Nanobody design against an archaeal thioredoxin

The target is thioredoxin from Archaea: MERLTGADFDGTKLSRDGTLAVTFSAKWCPYCRDFMAKFKTAELSVEKAMGDVTDEESALWDDFKLEVVPTLVLFRDGEAVWRRDGARHVGLNGADIDALRAAL

The starting nanobody, numbered sequentially rather than by an antibody scheme: QVQLQESGGGLEQAGDSLRLSCAASGLTSDDYGSGWFRQAPGKEREFVAYINPYDGSTYYTNSVKGRFTISRDNAKNTVYLQMNSLKPEDTAVYYCARIDPWTRFRKTEDYDYWGQGTQVTVSS

Predicted complex (target, then binder):
């Protein structure tokens, strides 16, 4: 699974074409580790990536107004077109992947 | 019921060292990140140091880097702040705090539990 950083974005625009499902994730977050295990193995018709926000000073936190991690975003041709924020003290789960599939 | 209690504050001279402790009760601390904040008279509470509960990585505000060290002893459910080379501008009430690590750790409003604070005074 590809790892993206702030260098891959201009504000909220992803610097590439195509359709990509991105989970914004931090290594210090247990909810992220639990969800990434599911997201990594999920069968999706689109490519998957990790938006790495382990660095608390990453511009991605402010640019995407990330209040919590993990946060799941669908990009089409560099534009964010669908988003799921993790629930406080819960994160994301398989139902959120199902919701992503429905949005594809 | 979660309680955090700081101890070890006092009056020091510039250049001295001091170690603060923060004992927790009612919290299974393995899943919570630990922060130290400080508040000088008339100023807002500001971030000092953080230690991640999983990989032990540490973060510091720039004015204390190289002088302060945050550490933890999970067996004692205690977090420490070792403060070396103290300066008068370190004078403040020091607070320990715990955060569920689902968000950034520098913002006071995101912390779930706070101690009562311990005064550190550094004279020139």
């Amino acid at each position: 699974m590809e790892r993206l950083t702030g260098a891959d974005f201009d504000g909220t625009k992803l610097s590439r074409d195509g359709t990509l499902a991105v989970t914004f994730s931090a290594k210090w977050c247990p909810y992220c580790r639990d969800f990434m295990a599911k997201f990594k193995t999920a069968e999706l018709s689109v490519e998957k990536a990790m938006g790495d926000v382990t660095d608390e000073e990453s511009a991605l936190w402010d640019d995407f107004k990330l209040e919590v991690v993990p946060t799941l975003v669908l990009f089409r041709d560099g534009e964010a077109v669908w988003r799921r924020d993790g629930a406080r003290h819960v994160g994301l789960n398989g139902a959120d992947i199902d919701a992503l599939r429905a949005a594809l | 019921q979660v309680q955090l209690q700081e101890s070890g504050g006092g009056l020091e001279q510039a250049g001295d060292s001091l170690r603060l402790s923060c004992a927790a009760s009612g919290l299974t601390s393995d899943d919570y990140g630990s922060g130290w904040f400080r508040q000088a008279p008339g100023k807002e509470r500001e971030f000092v140091a953080y230690i991640n509960p999983y990989d032990g990585s540490t973060y510091y505000t720039n004015s204390v880097k190289g002088r302060f060290t945050i550490s933890r002893d999970n067996a004692k459910n205690t977090v420490y702040l070792q403060m070396n080379s103290l300066k008068p501008e370190d004078t403040a009430v020091y607070y320990c705090a715990r955060i569920d690590p689902w968000t950034r750790f520098r913002k006071t409003e995101d912390y779930d539990y706070w101690g009562q604070g311990t005064q550190v005074t550094v004279s020139s």

All structures and outcomes described here are computed predictions, and none has been checked by experiment.

1. What does D112G, in the binder's CDR3, do? Predicted binding is weaker, and the starting design stays. D112 forms a salt bridge with target R88, whereas the glycine variant cannot be placed reliably on the target. Losing a negative charge opposite that arginine is a plausible cause.

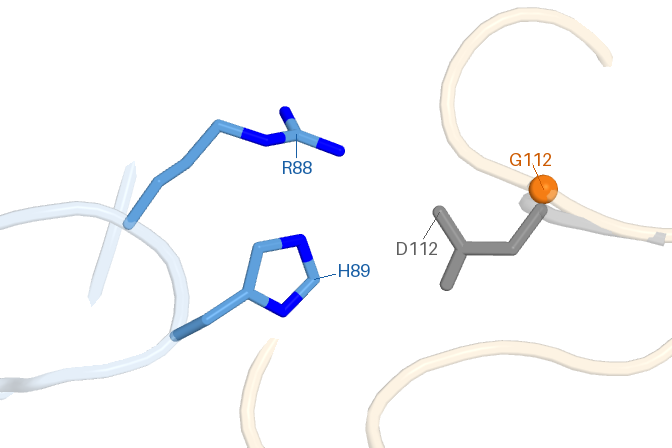
D112G overlaid on the earlier pose near target R88 and H89, with the old side chain gray, the new residue orange and target residues blue. The close-ups each come from a single predicted structure, whose polar contacts are dashed; the description keeps to bonds found in a majority of the models.

2. How does R104A, also in CDR3, fare? It is predicted to be severely damaging and is dropped. R104 lies against target E56 and W61 and pairs with target D62. Alanine offers neither the reach nor the charge, which may explain why no dependable complex emerges.

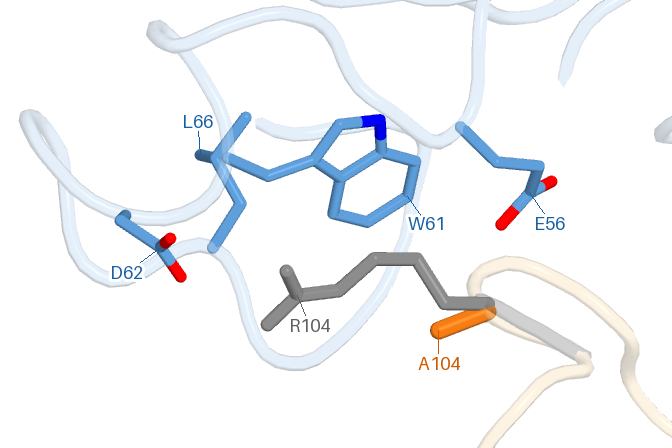
R104A overlaid on the earlier pose, with target E56, W61, D62 and L66.

3. What follows from Y54D+P101T+T103P, spanning CDR2 and CDR3? The candidate has weaker predicted binding and is set aside. Binder Y54 and P101 originally touch target P30, while T103 hydrogen-bonds to the backbone of target E67. Proline lacks threonine's hydroxyl, but the new pose is uncertain and no single edit can be blamed.

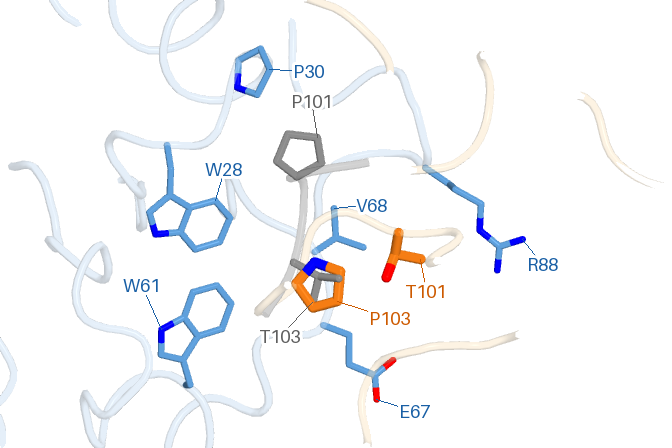
T103P and P101T, with target residues including P30, E67 and V68.

4. Does N52E in CDR2 make a difference? Predicted binding is essentially unchanged, so N52 stays. The asparagine only grazes target W28, while glutamate forms a salt bridge with target R33. The cost of stripping water from the charges may cancel their attraction.

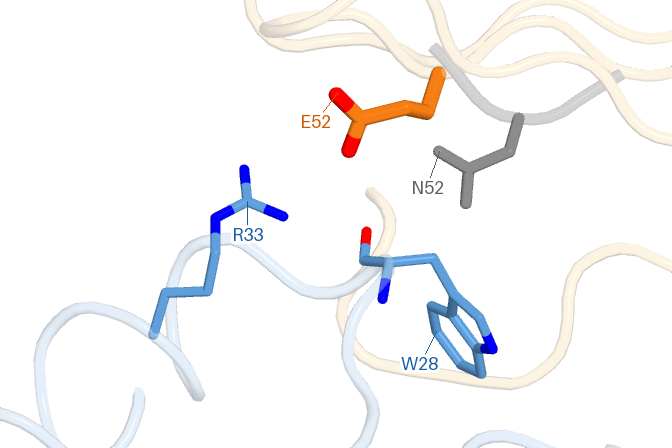
N52E beside target W28 and R33.

5. What happens with T103G in CDR3? The edit is predicted to be damaging and is not kept. T103 hydrogen-bonds to the backbone of target E67, and with glycine the binder has no well-defined placement. Removing the side chain probably sacrifices contact and loosens the loop.

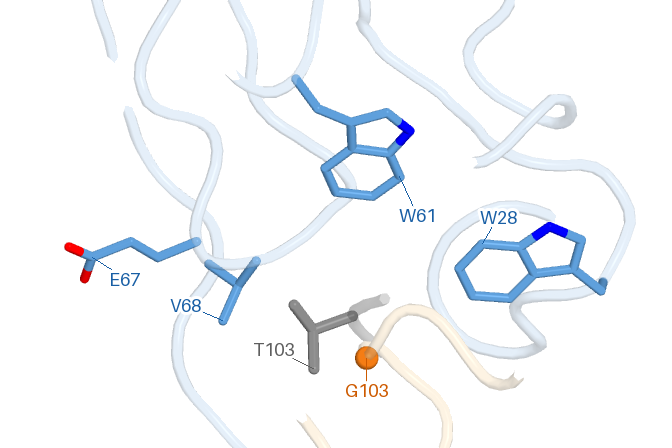
T103G with target W28, W61, E67 and V68.

6. What is the effect of D31T in CDR1? Predicted binding is stronger, and this candidate becomes the best design so far. The edit removes a negative charge, but neither aspartate nor threonine touches the target consistently, so the contacts do not explain the gain.

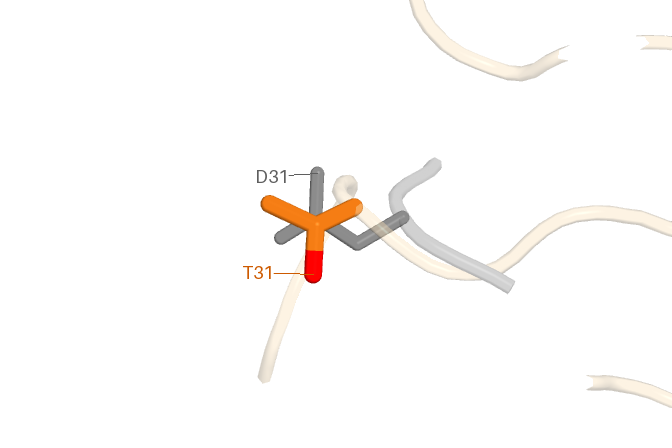
D31T, with no target residue close enough to be drawn.

7. With T31 in place, how does P101W in CDR3 compare? Its predicted binding is weaker, so proline stays. P101 rests against target W28 and P30, whereas tryptophan meets target Y31. The pose shifts, and although other contacts form, binder D100 loses its hydrogen bond to target Y31. The bulky ring appears to displace a fit that compact proline supports.

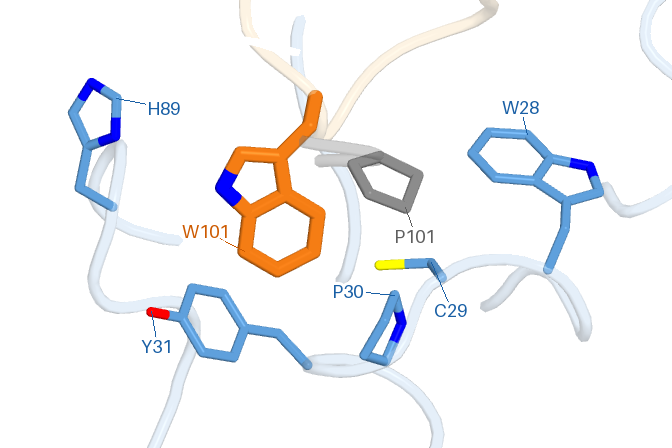
P101W among target W28, C29, P30, Y31 and H89.

8. What does Y54I in CDR2 change? It is predicted to be tolerated, with no clear gain, and is not adopted. Tyrosine contacts target R33, while isoleucine sits against the nonpolar ring of target P30. Binder D112 gains a salt bridge to target R88 and binder N52 leaves target W28, in what looks like an even trade.

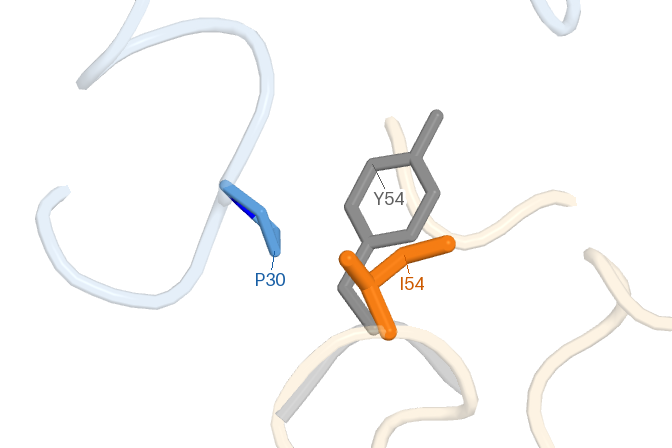
Y54I near target P30, with the old binder overlaid on the new pose.

9. How does the design respond to R106L in CDR3? Predicted binding is far weaker, and the edit is discarded. R106 engages target E56 through packing, a salt bridge and a backbone hydrogen bond, but leucine hardly reaches it. A branched hydrocarbon seems a poor partner for this acidic site.

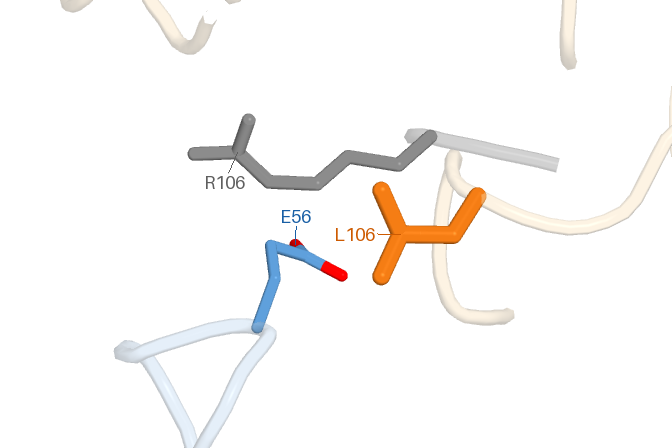
R106L beside target E56.

10. What comes of S29P+W102R+T103Y, in CDR1 and CDR3? Predicted binding stays about level, and the best design so far stands. Binder position 29 has no lasting contact either way. R102 preserves tryptophan's contacts with target Y31, V68, V69 and R88, exchanges target H89 for A87 and hydrogen-bonds to the backbone of target G86, but brings positive charge near R88. Y103 swaps threonine's hydrogen bond for packing against target E67 and V68. Losses elsewhere, including binder D100's hydrogen bond to target Y31, may offset the gains.

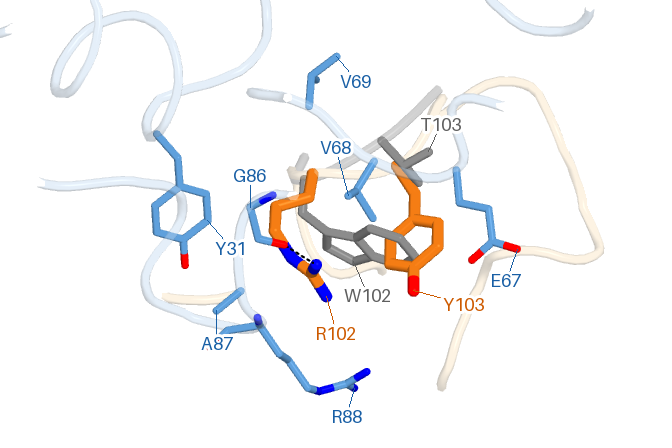
W102R and T103Y, with target residues including Y31, E67, V68, G86 and R88.

11. And Y54I+W102R+R106K, in CDR2 and CDR3? The combination is predicted to be advantageous and is carried forward whole. I54 meets target P30 and Y31 instead of R33, R102 again reaches target G86 and A87, and K106 holds target E56 through packing and a backbone hydrogen bond, without the salt bridge. The pose shifts: binder D100 leaves target Y31 to pair with R88, and binder K107 pairs with target E57. D100 may ease the repulsion between binder R102 and target R88, though the credit cannot be divided among the edits.

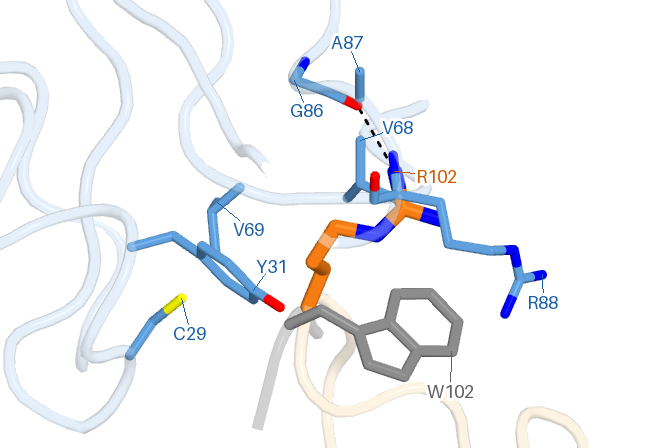
W102R, with target residues including Y31, V69, G86, A87 and R88.

12. On this new background, what does P101F in CDR3 do? It makes predicted binding much weaker and is rejected. Proline only brushes target W28 and C29, while phenylalanine presses against target P30 and Y31. Binder I54 loses target Y31 and binder R102 loses target A87, suggesting that a large ring here gains contact at its neighbors' expense.

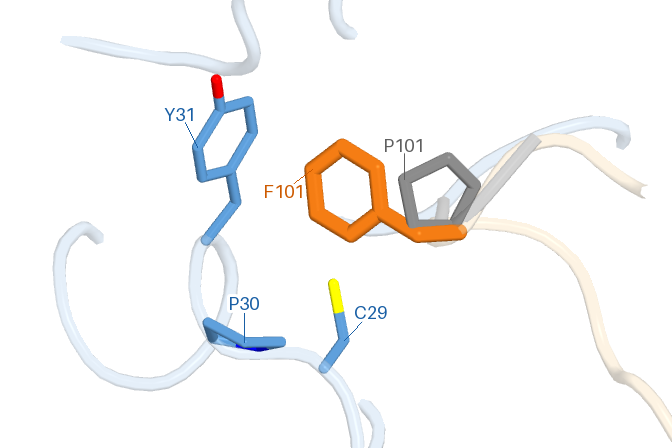
P101F with target C29, P30 and Y31.

13. How does R102Y in CDR3 turn out? Predicted binding weakens, so arginine remains. Tyrosine keeps the backbone pairing with target V69 and hydrogen-bonds to target R88, but gives up target G86 and A87. Binder D100 also moves from its salt bridge with target R88 to H89. Arginine's reach apparently outweighs the drawback of a nearby like charge.

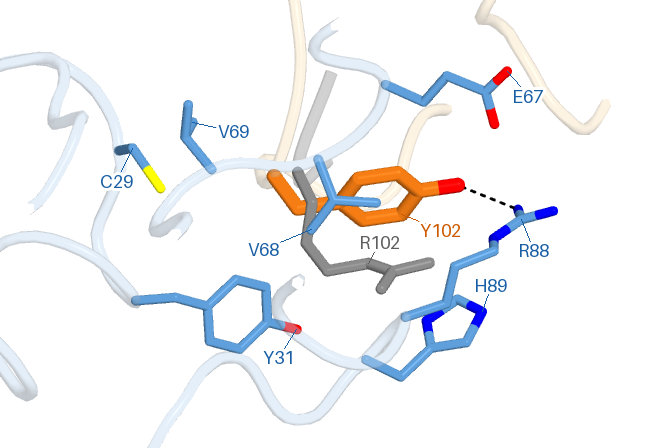
R102Y, with target residues including Y31, V68, V69, R88 and H89.

14. What results from Y59L+T103W+K106R+K107Y, across CDR2 and CDR3? The set is predicted to be highly damaging and is abandoned. Beforehand, binder Y59 lies against target W28, binder T103 and K106 hydrogen-bond to target E67 and E56 respectively, and binder K107 pairs with target E57. Afterward the complex is too uncertain to read, and this candidate alone cannot show which edit matters.

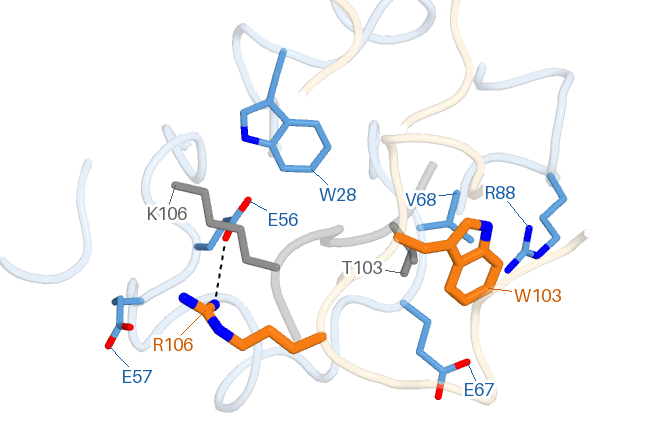
T103W and K106R, with target residues including E56, E57, E67 and V68.

15. What does T103Y in CDR3 do on its own? Predicted binding is stronger, and the edit joins the best design so far. The hydrogen bond to the backbone of target E67 gives way to packing against target E67 and V68. Binder R104 gains contact with target W28 and loses its salt bridge to D62. The broad ring seems to supply useful surface that glycine could not.

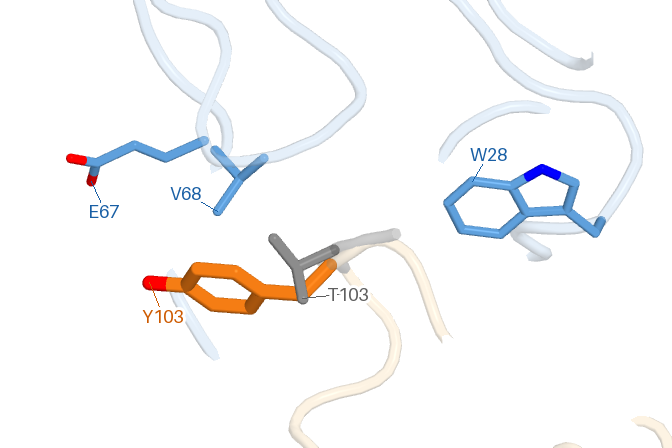
T103Y with target W28, E67 and V68.

16. How does S29P in CDR1 fare alone? It is predicted to be neutral and is left out. Serine skims target H89, proline makes no persistent contact, and binder T31 loses a hydrogen bond it has by now formed with H89. This edge of the interface appears to contribute little.

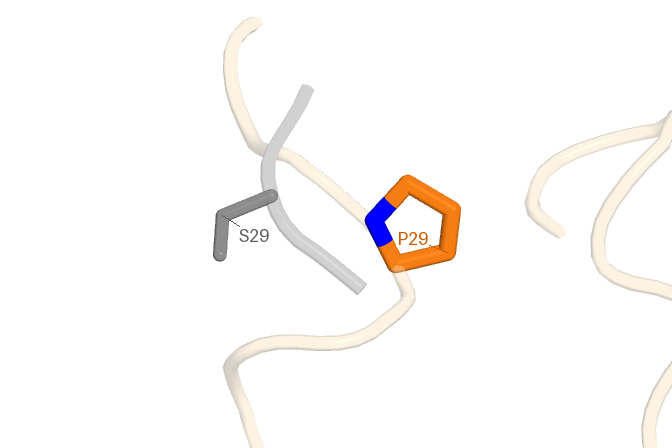
S29P, with the old binder overlaid on the new pose and no target residue near enough to be drawn.

17. What is the result of R104T in CDR3? Far weaker binding is predicted, and R104 is retained. Arginine lies along target W28, E56 and W61 and hydrogen-bonds to the E56 backbone, while the threonine variant finds no reliable pose. Because the salt bridge to target D62 is already absent, arginine's value probably extends beyond that pairing to its length and packing.

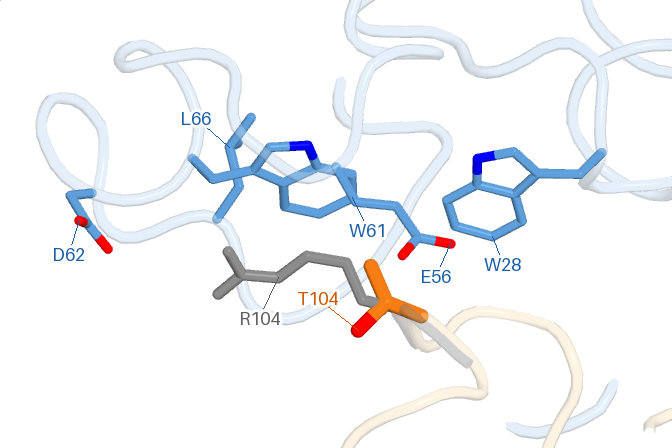
R104T among target W28, E56, W61, D62 and L66.

18. What about Y59L in CDR2 by itself? The edit is predicted to be very damaging, so tyrosine stays. Y59 rests against target W28, which leucine scarcely touches, pointing to a need for the larger aromatic surface. This edit could account for much of the loss in candidate 14, although that does not clear its companions.

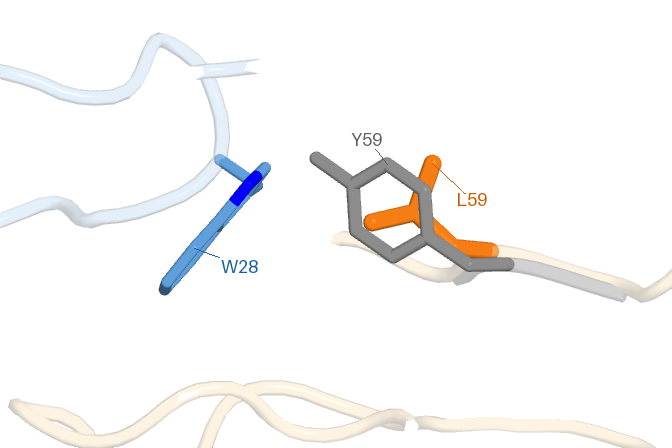
Y59L beside target W28.

19. Where does Y32D+K107R+T108A+D112G, in CDR1 and CDR3, lead? Predicted binding is stronger, and all these edits are kept. D32 replaces tyrosine's packing and hydrogen bond with a salt bridge to the same target residue, R88. R107 loses lysine's pairing with target E57 and just grazes E56, while binder positions 108 and 112 have no stable contact before or after. Unlike in candidate 1, D112G therefore breaks no salt bridge. D32 is a plausible source of the gain, but no candidate isolates it.

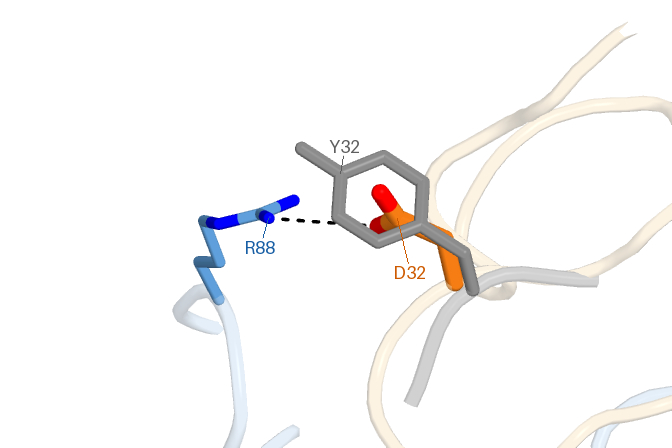
Y32D beside target R88.

The overall best design is candidate 19, which carries D31T+Y32D+Y54I+W102R+T103Y+R106K+K107R+T108A+D112G. Its predicted binding is far stronger than that of the starting design, and its interface is modelled with confidence.

Its sequence is: QVQLQESGGGLEQAGDSLRLSCAASGLTSDTDGSGWFRQAPGKEREFVAYINPIDGSTYYTNSVKGRFTISRDNAKNTVYLQMNSLKPEDTAVYYCARIDPRYRFKRAEDYGYWGQGTQVTVSS

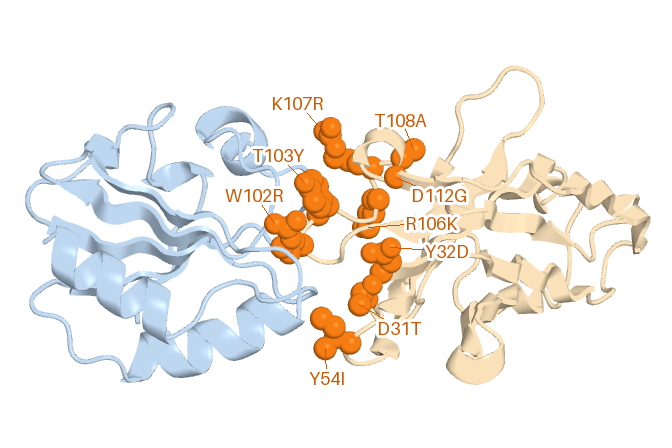
The whole final complex, with the target pale blue, the binder pale orange and side chains that differ from the start as orange spheres.

The predictions favor a binder whose CDR3 carries most of the interface. At binder position 104 they favor a long, positive arginine against target E56, W61 and D62, and at 106 a lysine or arginine beside target E56. Binder position 102 pairs backbone to backbone with target V69, and arginine there also reaches target G86 and A87. Next to it, binder Y103 covers target E67 and V68.

Outside CDR3, the predictions favor tyrosine at binder position 59 against target W28, while position 54 accepts isoleucine or tyrosine near target P30. Target R88 appears to suit acidic partners, supplied by binder D112 at the start and by D32 and D100 in the final design.

The predictions argue against short side chains at binder position 104, leucine at 59 or 106, glycine at 103, tyrosine in place of R102 and bulky aromatics in place of P101. They also caution against removing an acid while it pairs with target R88, and against assuming that any added salt bridge will help.